# A Strand, a Tryptophan and a Patch of Charge: Designing a Minibinder Round by Round

Our target is the molybdate ABC transporter substrate-binding protein from Bacillota, one of a family that captures molybdate for import into the cell. The problem is a site of mixed character. One target strand carries W7, large and aromatic, among the basic residues R4, R9 and R12. Nearby, a helix offers K197, M201 and M204, and a second strand runs through A190, T191 and V192, with acidic E185 and E193 close by. A binder has to satisfy grease, charge and exposed strand edges all at once.

Target sequence: MNKRGTWARLGRGAVLLALAAALLTGCGGQGGPGGAAENRPAAVKPAPSGQPLFAYVGAGLKEPVTEIAAQYEAQTGVKIELTFNNSGALLSQAETAKKGDIYIPGGKPFVEAAQKKGIIENVVGPIAYHVPAIITPKGNPAGIRDVRDLTRPGLKLVLPDKEATAIGKNAFKTFEQLGITAAVEKNILATVETLPKVSAMIGMGQGDAGIAEYSSVSNQKDKLEVLEIDPAVNVIDEIPCASLTFSTQKEQAKDFLSFMQKEGPGVFKKFGFKVPQQ

Our starting binder has 70 residues. Its first helix lies over W7 and the target helix, and its strands pair with both target strands.

Starting binder sequence: MKTLEEILEKAVDLAIKLFLNDDFDDDYFYVHFEDDDGNHQKAKVRYNKKEGKFVIEYDGDTYVFEYKRR

In silico complex, binder last:
């Protein structure tokens, strides 16, 4: 038996172990109504639909989109419920469920794939650019200087999924253009399905380097260092925002797309993303 | 060069560090290694937060680890 817990094998000769019952204590609480100070109205807000919007959001975009959603709710009274995953898993989830209003993947090719499936209503963007970058532990103890250094034997790399994430897909395009893919793959310690997991693993000392979004270390500078990939070889996507054909709230979704197009780049820039010139 | 037990223990160690110390709502990653023949391999490591169990999928088999807190 492992001191940290117990193992069981399923499907072929598994050792079955007794499981301790977990006690679940659910406590539902609603806060009292808050008082709000009134100012004079400057403009008439759109009437809320009375229903939240549901958005599928690439996990690397979590911080700016969470703030954009909060700003939208403050101005319109419309709550946006957010789910975060890699862009490919979100597309599969949306298509299978046939529910939801908004899709914000890490790159334009994911919207194009969704358009071919006939599930996109409207698209705006680019809201920002999705820039692959190298991250290391603070101090860069492995001495990584550029993307070719990722081939050094014995390195331990943490990479995002090369098919499901925009950053992973584009980083591997860079590796292919440089002819280094096999050597990089030999150094992989772990591949992760969302970009925040790259930062988390590297930040806790599990790996010498990883590939993430350029802005992803902006709130972890005490643990992480970011290195730019040479623009001559980097592969950079545009971040789009789309509405879905099976939305039951198409006018509200369209209004959110307009809000994202107008206000989104400023919020993304605040979180360290590269954005279109205004 | 690694036994199945070593692969499973490494996978669970990384998963504990990732999923219990950083509060992610989801859910999996792959650990990469070389097998005894020198071939590149990977094991899928999943955390079932609702049940408090780690699930490792490798070579057609599924292994479940229930973590004991101290």
């Amino acid at each position: 038996m492992n001191k940290r817990g117990t193992w069981a094998r399923l499907g072929r000769g598994a050792v079955l172990l007794a499981l301790a019952a977990a006690l679940l204590t659910g406590c539902g609480g609603q806060g009292g109504p808050g008082g709000a100070a009134e100012n004079r109205p400057a403009a008439v807000k759109p009437a809320p639909s009375g229903q939240p919007l549901f958005a599928y959001v690439g996990a690397g975009l979590k911080e700016p989109v969470t703030e954009i959603a909060a700003q939208y709710e403050a101005q319109t009274g419309v709550k946006i419920e957010l789910t975060f995953n890699n862009s490919g898993a979100l597309l599969s989830q949306a298509e299978t469920a046939k529910k939801g209003d908004i899709y914000i993947p890490g790159g334009k090719p994911f919207v194009e794939a969704a358009q071919k499936k006939g599930i996109i209503e409207n698209v705006v963007g680019p809201i920002a650019y999705h820039v692959p970058a190298i991250i290391t532990p603070k101090g860069n103890p492995a001495g990584i200087r550029d993307v070719r250094d990722l081939t050094r034997p014995g390195l331990k790399l943490v990479l995002p999924d090369k098919e499901a994430t925009a950053i992973g897909k584009n980083a591997f395009k860079t590796f292919e253009q440089l002819g280094i893919t096999a050597a990089v793959e030999k150094n992989i310690l772990a591949t992760v399905e969302t970009l925040p997991k790259v930062s988390a693993m590297i930040g806790m000392g599990q790996g010498d380097a990883g590939i993430a979004e350029y802005s992803s270390v902006s709130n972890q500078k005490d643990k992480l260092e970011v290195l730019e990939i040479d623009p001559a070889v980097n592969v950079i996507d545009e971040i789009p925002c789309a509405s879905l054909t099976f939305s039951t709230q198409k006018e509200q979704a369209k209004d959110f797309l307009s809000f994202m197009q107008k206000e989104g780049p400023g919020v993304f820039k605040k979180f360290g993303f590269k954005v279109p010139q205004q | 060069m690694k036994t199945l037990e070593e692969i499973l223990e490494k996978a669970v160690d990384l998963a504990i560090k990732l999923f219990l110390n950083d509060d992610f709502d989801d859910d999996y990653f792959y650990v990469h290694f070389e097998d005894d023949d020198g071939n590149h391999q990977k094991a899928k490591v999943r955390y079932n937060k609702k049940e408090g169990k780690f699930v490792i999928e490798y070579d057609g088999d599924t292994y479940v680890f229930e973590y004991k807190r101290r």

Everything here, structures and binding outcomes alike, is computed; nothing has been measured at the bench. In each round we mutate the parent, our best design so far, and ask how the prediction changes.

## 1. L8K + F19R

Of the two, the parent and the L8K + F19R variant, the better predicted binder is the parent, so we keep it. Both mutations sit on the binder's first helix. L8 packs on target W7, and K8 still touches it. F19 packs on target K197, but R19 finds no steady partner. The pose also shifts, and the binder's E9 loses its hydrogen bond to W7. One likely factor is charge: arginine and K197 are both positive, so they should repel. The two mutations came together, so we can't divide the blame.

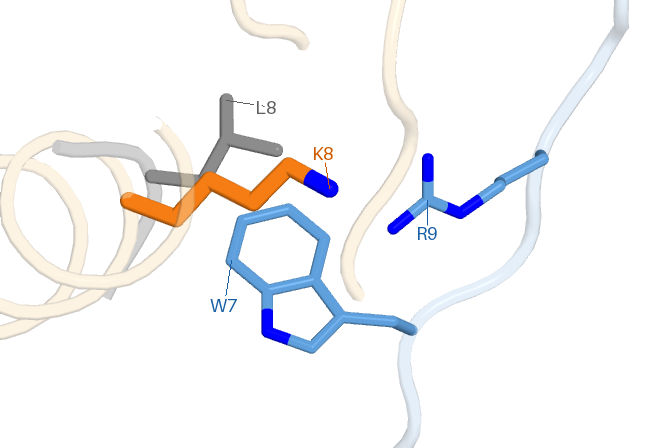
L8K in close-up, with the old side chain in gray, the new one in orange, and target residues W7 and R9 in blue. Throughout, dashed lines are the polar contacts of just the one model drawn; the text counts only contacts that most of the models share.

## 2. E9D + L14Y

The modeled complex suggests that E9D + L14Y loosens binding to the target, and by a large margin. The parent stays. In the parent, helix residue E9 hydrogen-bonds to target N2 and W7 and forms a salt bridge with R4, while L14 packs on Q206. For the variant, the model settles on no pose we can trust, so there are no new contacts to read. Aspartate keeps the charge but is shorter, which may cost it some reach; tyrosine is much bulkier than leucine. Either could matter.

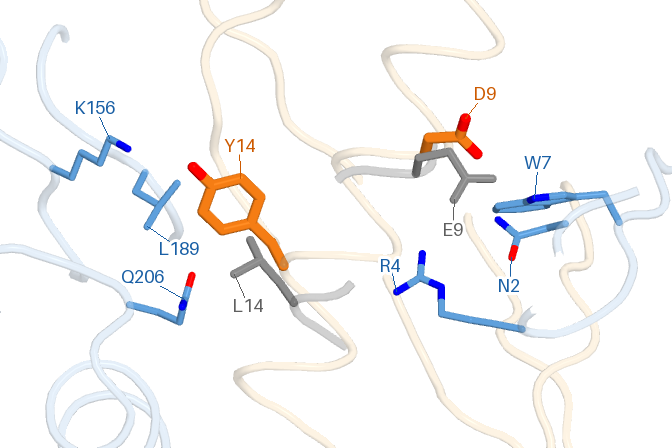
E9D and L14Y, laid onto the earlier design's pose, near target residues N2, R4, W7 and Q206.

## 3. D26E + E66Q

Let's talk about D26E + E66Q. The prediction is that the pair hurts binding, plainly though not drastically, and the parent survives again. D26, on the binder's first strand, has no steady contact; E26 reaches target K197. E66, on the last strand, pairs with target T6 through its backbone, and Q66 does the same. Elsewhere, F19 loses K197 and F29 loses V192, while F24 gains M201 and M204. Perhaps the new contact at K197 comes at the expense of greasy packing nearby, but the pair alone can't tell us which mutation matters.

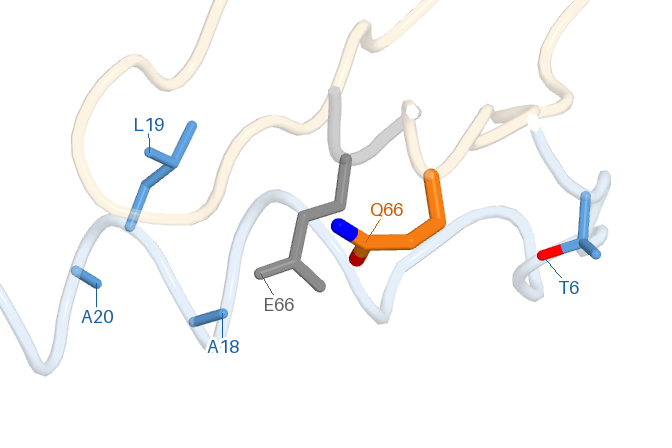
E66Q in close-up, with target residue T6 and its neighbors A18, L19 and A20.

## 4. L18A

For the L18A variant, we'd expect binding to be far weaker than the parent's, so the parent stands. This is a single mutation, which makes it easier to read. L18 sits on the binder's first helix and packs on target K197, M201 and M204. Alanine is still nonpolar, but it is much smaller, and the model no longer gives a trustworthy pose. The likely reason is lost greasy surface against the two methionines.

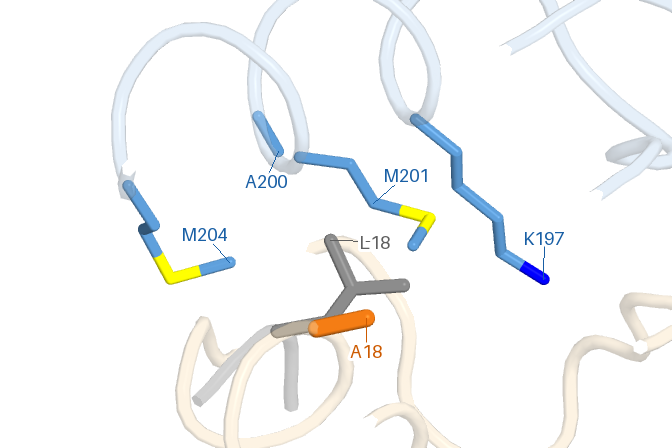
L18A in close-up, facing target residues K197, A200, M201 and M204.

## 5. D27G + K68E

The predicted outcome of D27G + K68E for engagement of the target is an improvement, and this variant becomes the new parent. D27, on the first strand, only grazes target K197; G27 lightly touches K197 and E193. K68, near the binder's C-terminus, pairs through its backbone with target R4 and packs on G5. E68 keeps the pairing and gives up the packing. The pose shifts, too, and Y28 now meets E193 through its backbone. Charge offers a plausible reason: the swap at 68 puts an acid where there was a base, beside a basic stretch of target. Still, the gain belongs to the pair.

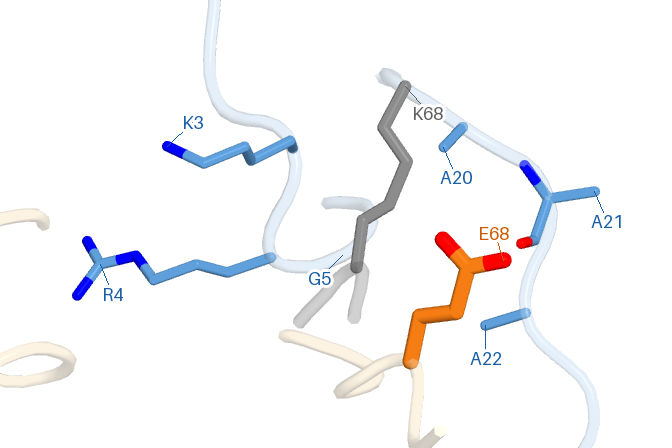
K68E in close-up, near target residues K3, R4 and G5.

## 6. L14A + Y63W

Between the parent and the L14A + Y63W variant, the parent is predicted to be the better binder, by a wide margin. We carry nothing forward. L14, on the helix, packs on target Q206, and A14 loses that contact. Y63, on the last strand, packs on W7 and R9, and W63 still does. The pose shifts, and the damage spreads: L18 and F19 both lose K197, and T62 loses its packing on L10. Alanine's smaller size may leave the helix less well held, but the larger ring at 63 could also be disruptive.

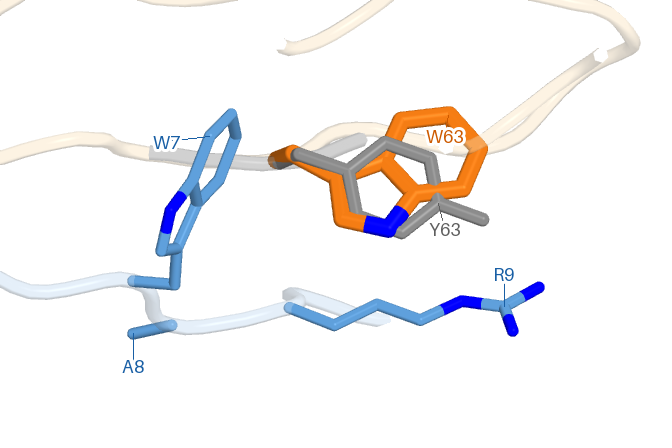
Y63W in close-up, against target residues W7, A8 and R9.

## 7. H40L

The modeled complex suggests that H40L, versus the parent, tightens binding to the target. It becomes the new parent. H40 sits on the binder's second strand and barely meets target E185. L40 packs on both E185 and K186, with some shift in pose. Leucine can't pair with either charge, but it is greasier than histidine, and it may rest against the carbon-rich parts of those long side chains.

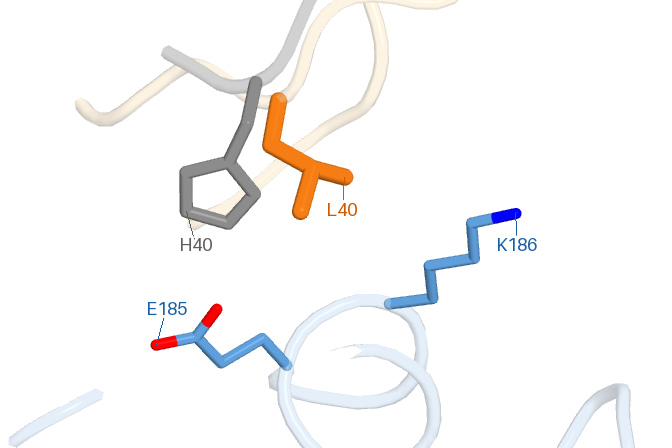
H40L in close-up, with target residues E185 and K186.

## 8. D61E

Let's talk about D61E. By prediction, it doesn't noticeably change binding, so the parent remains. D61, on the last strand, forms salt bridges with target R9 and R12. E61 keeps R9 and loses R12. The negative charge survives, and the one salt bridge that remains may be enough to hold binding level.

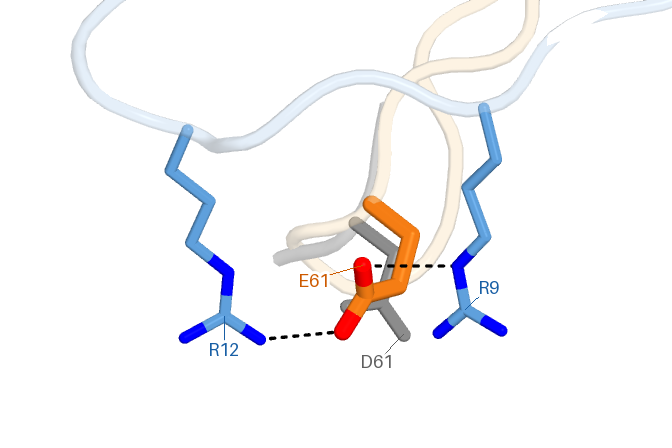
D61E in close-up, between target residues R9 and R12.

## 9. D22N + V64I

For the D22N + V64I variant, we'd expect binding to be stronger than the parent's, and it takes over as parent. D22, in a loop, has no steady contact, while N22 lightly touches target A200 and M204. V64, on the last strand, pairs with A8 through its backbone and packs on L10. I64 keeps both and adds packing on A8. D26 also gains a backbone hydrogen bond to K197. The extra carbon in isoleucine is a reasonable source of some of the gain, but D22N traveled with it, so credit stays shared.

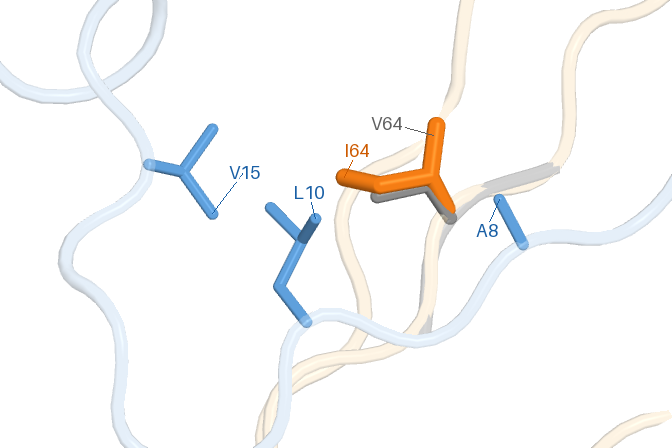
V64I in close-up, against target residues A8 and L10, with V15 nearby.

## 10. K44F

The predicted outcome of K44F for engagement of the target is no real change, and the parent stays. Position 44, on the second strand, has no steady target contact as lysine and none as phenylalanine. An aromatic ring probably does little for an interface it doesn't reach.

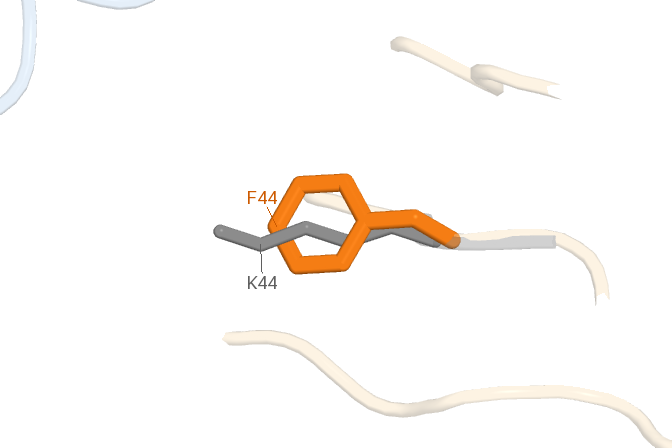
K44F in close-up, with no target residue near enough to be drawn.

## 11. Y58F + E66Q

Is the parent or the Y58F + E66Q variant the better predicted binder? Neither, to any meaningful degree, so the parent is kept. Y58, on the third strand, touches nothing on the target, and nor does F58. Q66 preserves the backbone pairing with T6. G60 picks up a backbone hydrogen bond to R12, yet the prediction stays level. The mutated side chains simply have little direct contact to lose.

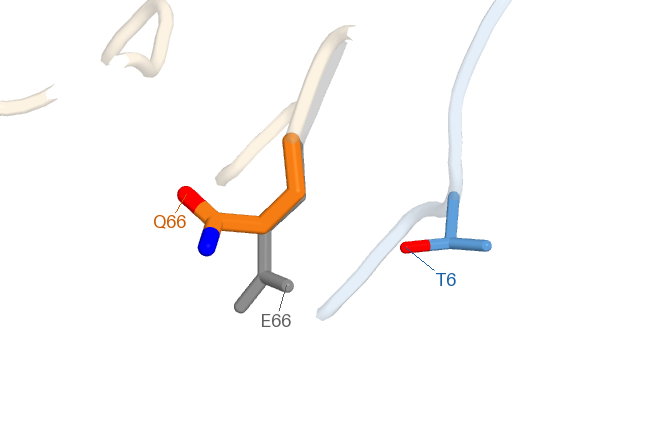
E66Q in close-up, beside target residue T6.

## 12. R70N

The modeled complex suggests that R70N leaves binding to the target about where it was. The parent holds its place. Neither R70 nor N70, at the very end of the binder, makes steady contact. But the pose shifts, and E9 and D13 on the helix both lose their salt bridges with target R4. We might expect that to hurt, and the contacts don't explain why it doesn't.

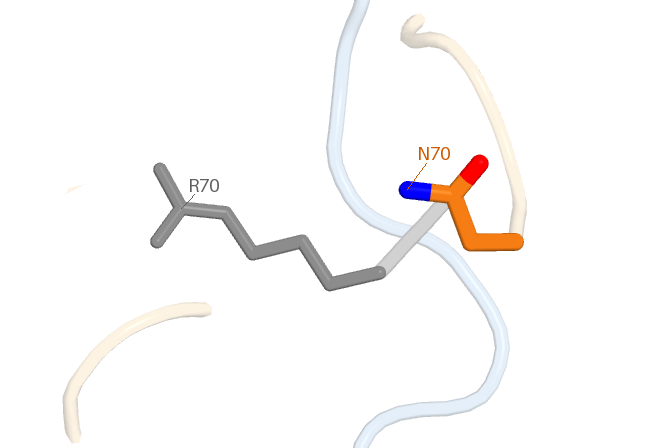
R70N in close-up, with the old binder laid onto the new pose and no target residue near enough to be drawn.

## 13. V12I

Let's talk about V12I. It makes no clear difference to predicted binding, and the parent carries on. V12, on the helix, packs on target W7, and so does I12. Y67 gains R4 and E68 gains G5, while I64 gives up A8. Both side chains are greasy and similar in size, so W7 probably sees much the same surface.

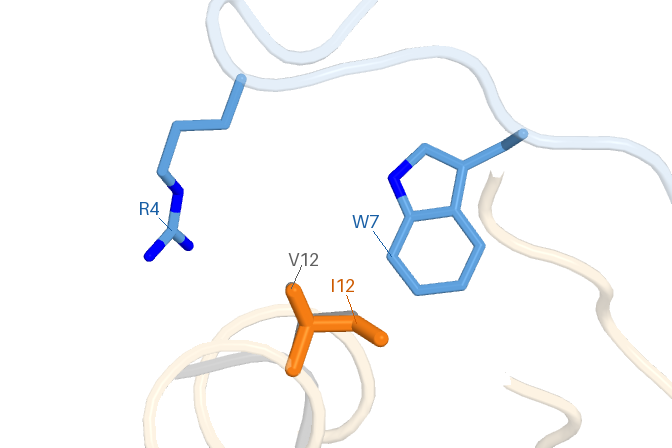
V12I in close-up, with target residues R4 and W7.

## 14. E66Q

For the E66Q variant, we'd expect binding to be on par with the parent's, so the parent is unchanged. Now the mutation stands alone. Q66 keeps the backbone pairing with target T6, and losing the negative charge seems to matter little. That casts some suspicion on D26E in round 3, though the parent was different then.

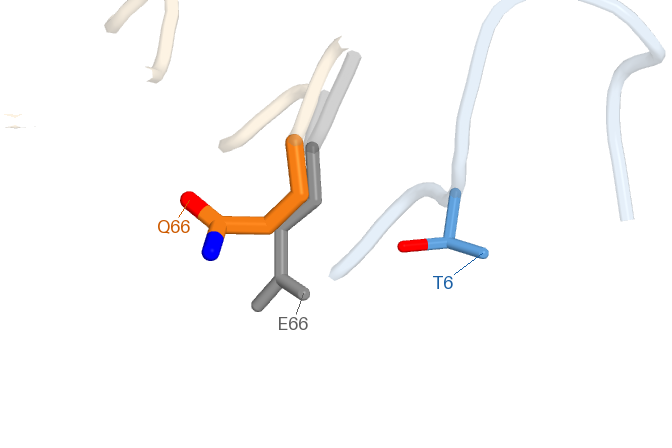
E66Q in close-up, with target residue T6.

## The design we end with

The overall best is the parent from round 9, carrying D22N, D27G, H40L, V64I and K68E. It is predicted to bind far better than the starting design.

Final binder sequence: MKTLEEILEKAVDLAIKLFLNNDFDDGYFYVHFEDDDGNLQKAKVRYNKKEGKFVIEYDGDTYIFEYERR

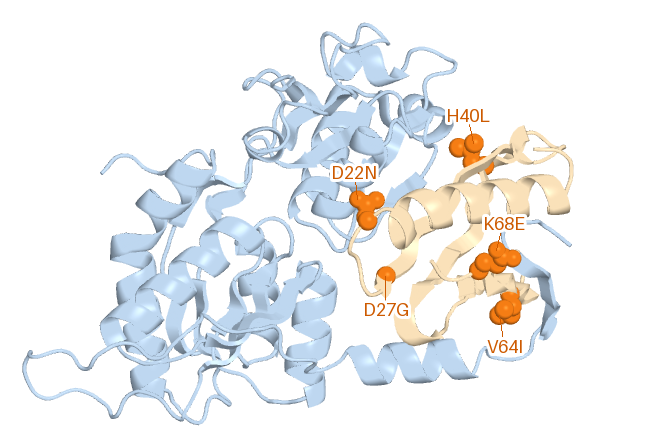
The whole final complex, with the target in pale blue, the binder in pale orange, and the side chains that differ from the start as orange spheres.

## What this target wants from a binder

The predictions favor a greasy helix face. L18 has the clearest case: cut to alanine, it fails badly, so keep a large nonpolar side chain against K197 and M201. At position 12, valine and isoleucine serve W7 equally well. L8, L14 and F19 look worth keeping, but each was tested only alongside another mutation.

On the last strand, backbone pairing with R4, T6, A8 and L10 runs through every design whose contacts we could read. Within that frame, a branched greasy residue suits position 64, an acid suits position 61 facing R9, and position 66 tolerates either glutamate or glutamine. Glutamate at 68 sits in a winning pair, as does glycine at 27, so both are promising rather than proven. On the second strand, leucine at 40 earns its place on its own.

What should we avoid? Shrinking L18, above all. Be wary, too, of adding positive charge near K197, and of changing E9 or L14 without testing each alone. And don't expect much from positions 44 and 58, which never reach the target.